Redesigning a minibinder for a DUF4240 protein

The target was a DUF4240 domain-containing protein from Micrococcaceae. Its binding site spanned helices and loops, with many acidic side chains interspersed among aromatic and other hydrophobic ones. All structures and binding outcomes described here were computed, not measured.

Target sequence: MDDDRFWHIIDQSGSSAGGSVEDQTGSLTATLAGLTAQEIAAFDVAFAAHRDELYSWDLWGAAYLLMGGCSDDCFTDFRSWVIAQGQDYFEAVKSDPQALADGRLKDAGQVAEAELLSYVAMDVYVEATGREIFMDYGSRPGAEIAAEPTGQEWDEDDEDALRARYPKLNPLPYW

Starting 64-residue minibinder: MINRRKPLTESEKILLEILIEISMILLELIEEAKNSGNSEETEILKAIYKFVMIKVYRLFMRQR

Backbone model:
Amino acid sequence: MDDDRFWHIIDQSGSSAGGSVEDQTGSLTATLAGLTAQEIAAFDVAFAAHRDELYSWDLWGAAYLLMGGCSDDCFTDFRSWVIAQGQDYFEAVKSDPQALADGRLKDAGQVAEAELLSYVAMDVYVEATGREIFMDYGSRPGAEIAAEPTGQEWDEDDEDALRARYPKLNPLPYW
Amino acid sequence: MINRRKPLTESEKILLEILIEISMILLELIEEAKNSGNSEETEILKAIYKFVMIKVYRLFMRQR
Repeated sequence: MDDDRFWHIIDQSGSSAGGSVEDQTGSLTATLAGLTAQEIAAFDVAFAAHRDELYSWDLWGAAYLLMGGCSDDCFTDFRSWVIAQGQDYFEAVKSDPQALADGRLKDAGQVAEAELLSYVAMDVYVEATGREIFMDYGSRPGAEIAAEPTGQEWDEDDEDALRARYPKLNPLPYW
Repeated sequence: MINRRKPLTESEKILLEILIEISMILLELIEEAKNSGNSEETEILKAIYKFVMIKVYRLFMRQR
């Protein structure tokens, strides 16, 4: 799927949703249901590819600090949440993880809801075809999963060094 | 609490294969329930299918 079309679909789902990831999931479902099976699968490929662009130690460290810990699974859903915020936010956060200091992420529920949003293409594809995307295209068609995050690994046991890396991000009384 | 890139164990690989087989059976059962007009059974089977597929997808995301 063309990047301009991908982001148009994402940005439109966000502006229709009134700010919740749950409402955005419903809007995205309605939009993808109007596409061909091939276009739905191409959207899933594009979503996964953009999630891989965020697979960096630098972003993971920011997510870890903000969320009071962040496993592999948490970081996958966090990156899906960043995509769901739209193209401008995605590019800002990818370029500088301290863009997360804007207070848009308020609780872990937003990240958990983004997991379900990341499945919308699969759900719509099954409803349209009676088959999973991976049955027709393999487990992730046309996309490659990065083996390792980019950038420099941090030590989760050295909390002072991690906080010093992100001077604009303060751990809040949380979640 | 931090599980930072855990490859699938041999048991988890076997689980993934079994869950995929179960998902194919569930799709057949859903089609049969739809053709019989049993809307309650259809919705129950779809809910079970989604639960299975969330686990399948999470296991896929852990392969490195």

The binder met this site with two helices and an N-terminal loop. Each mutant was built from the running best, initially the starting design, and compared with it.

The first mutant, R58D/M61F, altered the binder's second helix, where R58 formed a salt bridge with target E115 and M61 grazed target R51, T76 and R140. With these changes, predicted binding declined. No reliable pose emerged, though an aspartate facing E115 would plausibly be repelled.

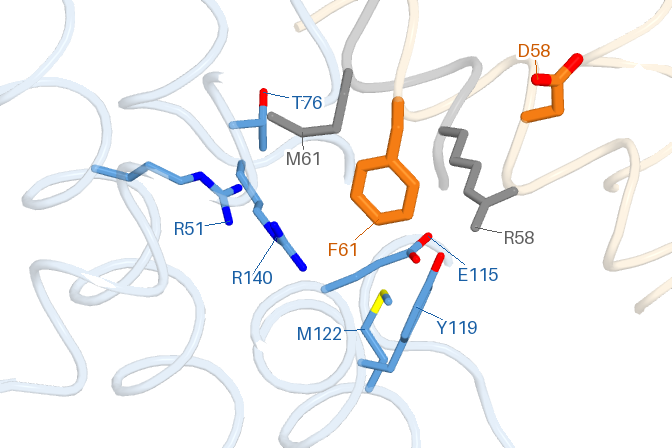
R58D/M61F near target R51, T76, E115 and R140, with old side chains gray, new ones orange and target residues blue. These views use one predicted model apiece and draw its polar contacts as dashes; the text goes by what most predictions agree on, which may be fewer bonds.

In R4K/K50E, binder R4 had rested on target W57 and paired with E153, while binder K50 had paired with target D123. The changes seemed to hurt predicted binding. The pose was uncertain, but reversing the charge beside D123 was a likely liability.

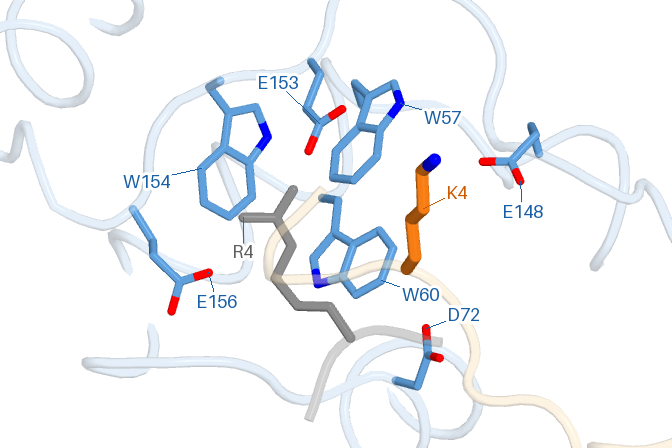
R4K laid onto the earlier design's pose, near target W57, W60 and E153.

R5I/L27E/I48L replaced binder R5, which lay against target D72 and hydrogen-bonded to it through the backbone, and L27, which touched target M135. Binder I48 had no steady partner. The modelled interaction was greatly weakened, leaving no dependable pose. Removing a positive charge and adding a negative one may have suited this acidic target poorly.

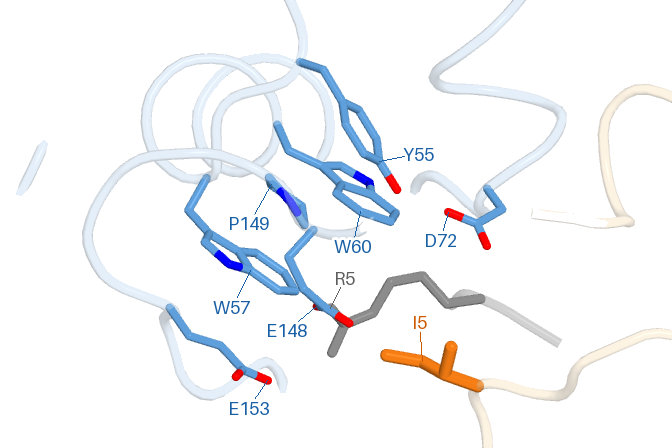
R5I laid onto the earlier design's pose, near target Y55, W60 and D72.

Before I2P/N3D, binder I2 touched target Y64 and E156, and binder N3 shared a backbone hydrogen bond with target D72. When the pair was introduced, predicted binding held about steady, and it was not kept. P2 moved to target W57 and W154, D3 made only glancing contact, and binder M1 met target E153, suggesting an even trade.

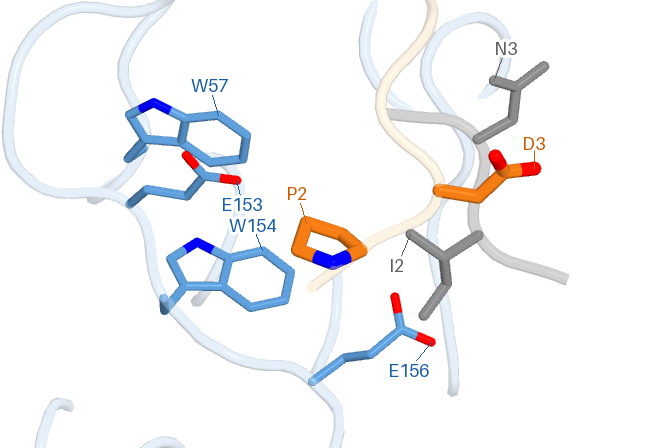
I2P/N3D near target W57, W154 and E156, with the old binder laid onto the new pose.

N3L/K50N changed the binder residues that held target D72 through the backbone and D123 through a salt bridge. This seemed to hurt predicted binding badly. The binder could not be placed confidently, but neutral asparagine could not have replaced lysine's charge pairing.

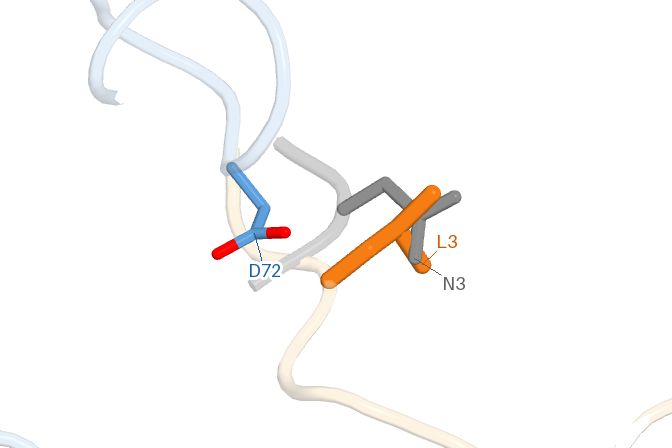
N3L beside target D72.

I2P/F60Q revisited binder I2, on target Y64 and E156, together with F60, on target F134 and S139. The predicted interaction was strengthened, making this the running best. P2 again settled on target W57 and W154, Q60 still reached F134, and binder N3 lost its backbone bond. Proline stacks well on tryptophan, but its earlier neutral showing left the source of the gain unclear.

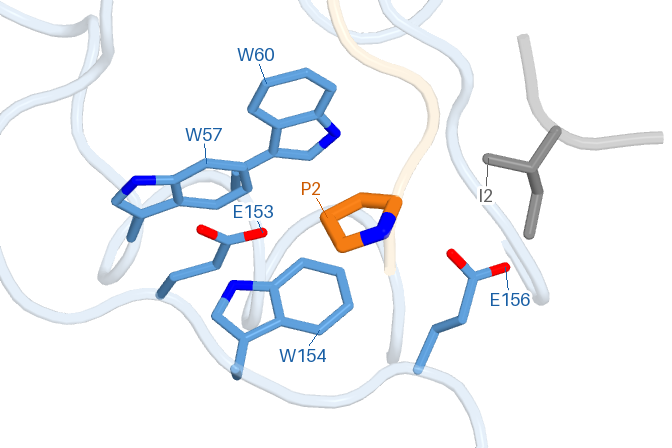
I2P near target W57, W60 and W154, with the old binder laid onto the new pose.

In S23N/M53K/Y57F, binder S23 had brushed target M135, and M53 had touched target E132 and F134. Binder Y57 had lain against target Y119, M122 and E132, hydrogen-bonding to the last. With all three changes, predicted binding fell sharply. N23 only grazed E132, and F57 lacked the hydroxyl to bond with it. K53 paired with target D123 while binder K50 lost that bridge, so the new lysine may have displaced a useful partner.

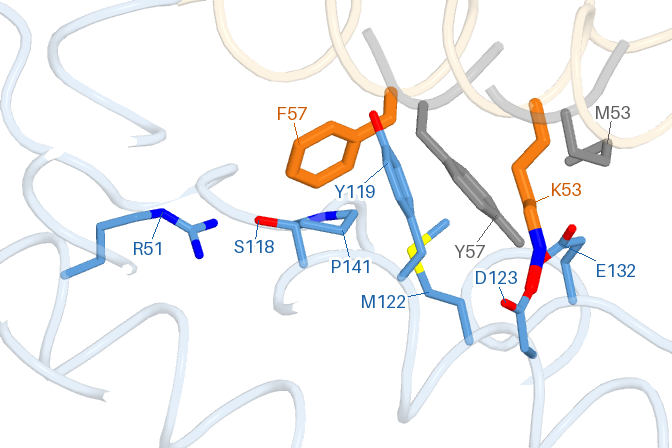
M53K and Y57F among target Y119, M122, D123 and E132.

Y49R/M53A replaced binder Y49, which touched target V126 and hydrogen-bonded to E132, and binder M53, on target E132 and F134. The changes seemed to help predicted binding and were carried forward. R49 bridged target D123 and E132 while retaining V126, and A53 made little contact. Binder S23 and L27 gained target F134 and R131, respectively, although binder Y57 and Q60 lost contacts. Arginine probably suited the neighboring acids, with alanine perhaps making room.

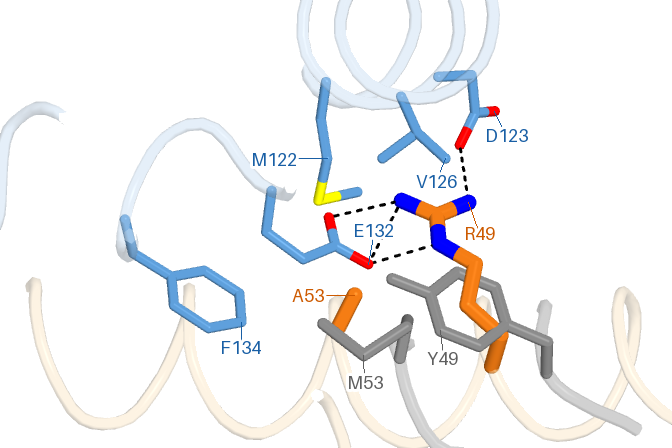
Y49R/M53A among target D123, V126, E132 and F134.

R49Y/I54M exchanged that bridging arginine for tyrosine and changed binder I54, which rested on target Y119. The modelled interaction was much weaker. M54 still touched Y119, but Y49 offered no salt bridges, and the first helix lost its recent gains. This pointed toward arginine's importance without isolating it.

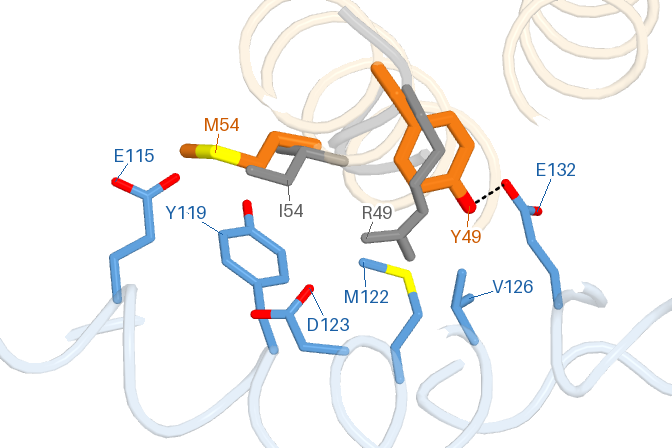
R49Y/I54M among target Y119, D123, V126 and E132.

K50A/I54L altered the binder's partners for target D123 and Y119. When it was introduced, predicted binding declined. L54 kept Y119 and also reached target E115, whereas A50 had no steady contact, making the lost salt bridge the likelier cause.

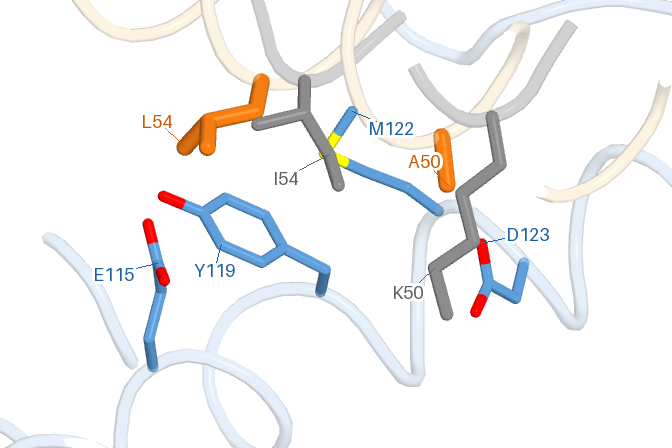
K50A/I54L near target E115, Y119 and D123.

Before L27V/K50E/Q63K, binder L27 touched target R131 and M135, K50 paired with target D123, and Q63 hydrogen-bonded to target S139. The combination seemed to hurt in the prediction. V27 touched target G130 instead, K63 had no stable partner, and E50 sat near the like-charged D123. Any of these could have contributed.

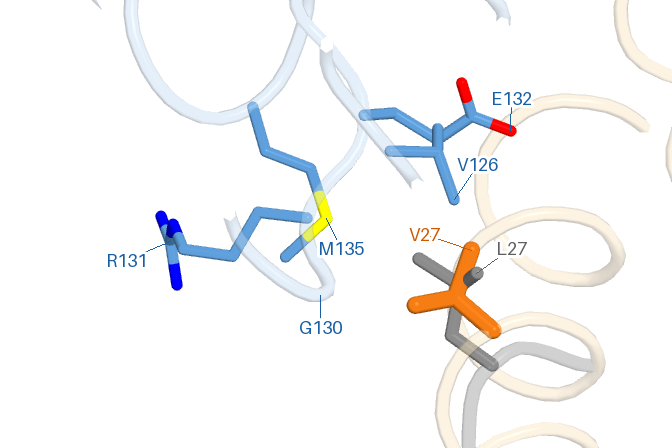
L27V near target G130, R131 and M135.

K50N/M61F replaced the same bridging lysine and binder M61, now against target T76. The predicted interaction was weakened. F61 kept T76, but N50 only skimmed D123, and binder Y57 lost its packing against target R140. Added contacts from binder P2 and R64 apparently could not compensate.

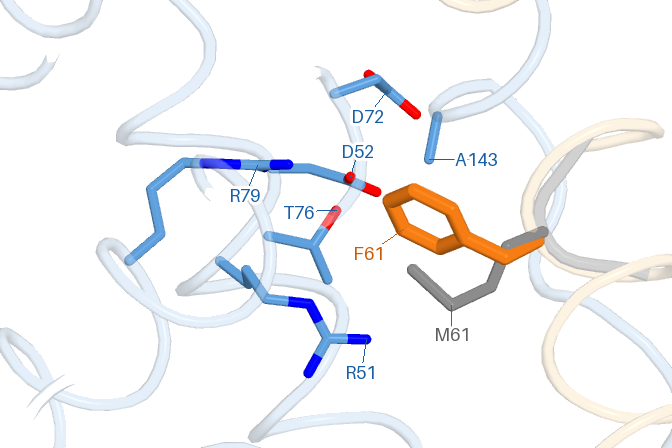
M61F near target R51, T76 and R79.

In Y57K/R58K, binder Y57 had hydrogen-bonded to target R51 and R140 and leaned on Y119 and R140. Binder R58 had bridged target D73, D77 and E115 and hydrogen-bonded to Y119. With both lysines introduced, predicted binding held roughly steady, and the running best stayed. K57 kept Y119 and found target D44, while K58 kept E115. The new salt bridge may have offset the losses.

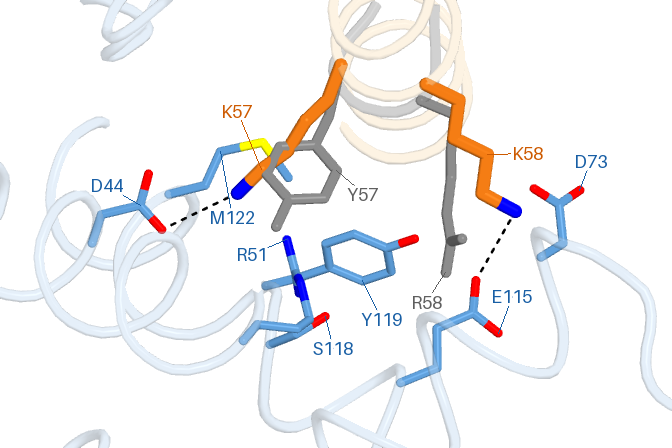
Y57K/R58K among target D44, R51, D73, E115 and Y119.

M24G/R58K/R64Y changed that same binder R58, along with M24, on target M135, and R64, on target A147. The trio seemed to help predicted binding and entered the running best. G24 scarcely reached M135, K58 retained only E115, and Y64 stayed on A147, none of which explained the gain. It may have arisen elsewhere, as binder P2 gained target W60 and binder R5 paired with target D52.

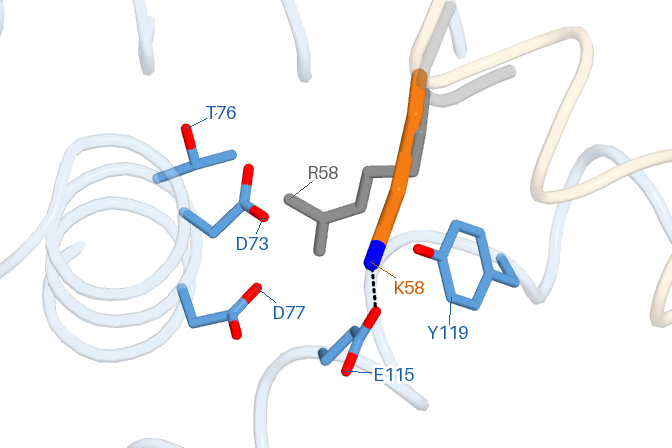
R58K near target D73, D77 and E115.

Before M1G/N3D, the backbone of binder M1 hydrogen-bonded to target E156, and binder N3 brushed target W60 and D72. The modelled interaction was strengthened, and both changes were kept. G1 made backbone hydrogen bonds with target E153 and W154, while D3 remained peripheral. Binder P2, R4 and R5 added packing against target Y64, P149 and D72, respectively. Glycine's flexibility may have let the loop settle, though it was never tested alone.

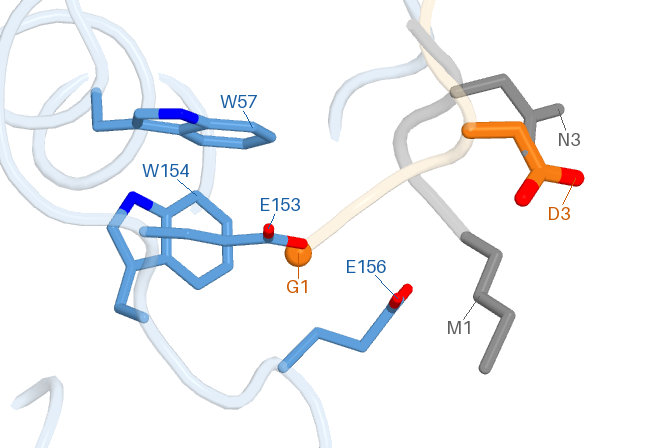
M1G/N3D near target E153, W154 and E156, with the old binder laid onto the new pose.

In Y57K/Q63E, binder Y57 had nestled against target S118, Y119, M122 and R140, hydrogen-bonding to R51 and R140, and binder Q63 had bonded to target S139. With these changes, predicted binding stayed about level, and neither was kept. K57 again held target D44 and Y119, while E63 kept S139 and added a backbone bond to R140, apparently another balanced exchange.

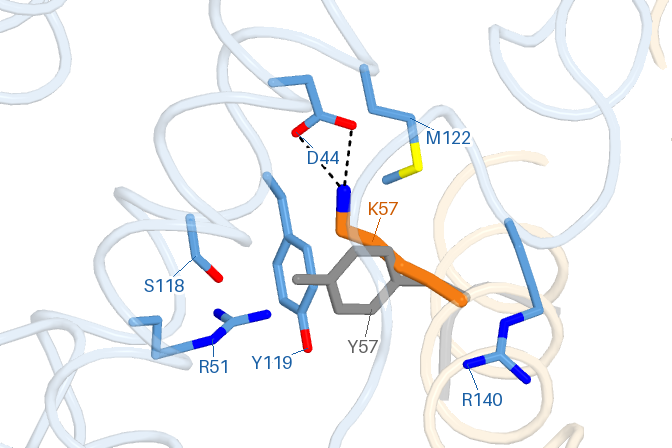
Y57K among target D44, R51, Y119 and R140.

The overall best design carried M1G/I2P/N3D/M24G/Y49R/M53A/R58K/F60Q/R64Y. It had a confidently modelled interface and was predicted to bind far better than the start.

Final sequence: GPDRRKPLTESEKILLEILIEISGILLELIEEAKNSGNSEETEILKAIRKFVAIKVYKLQMRQY

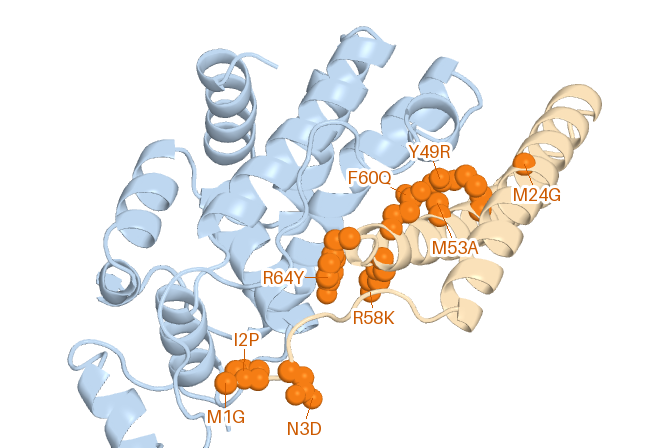
The final complex, with the target pale blue, the binder pale orange and side chains that differ from the start as orange spheres.

The predictions favored positive side chains on the binder's second helix, each facing target acids: K46 with E127, R49 with D123 and E132, K50 with D123, and lysine or arginine at 58 with E115. Alanine at 53 worked alongside R49. Hydrophobic packing accompanied these charges, with binder I20 and V56 on target F134, binder L27 on target R131 and M135, and binder I54 on target Y119. Binder position 57 accepted tyrosine or lysine. At the N-terminus, the favored loop offered a glycine backbone for hydrogen bonding, proline for the target's aromatic cluster, and R4 and R5 for nearby acids.

The predictions disfavored mutants with acids at binder positions 27, 50 or 58, a competing lysine at 53, or a return to tyrosine at 49. Every mutant that replaced K50 also fared worse. These changes always came with others, so the individual lessons remained inferences, but keeping the lysine opposite target D123 was the most consistent.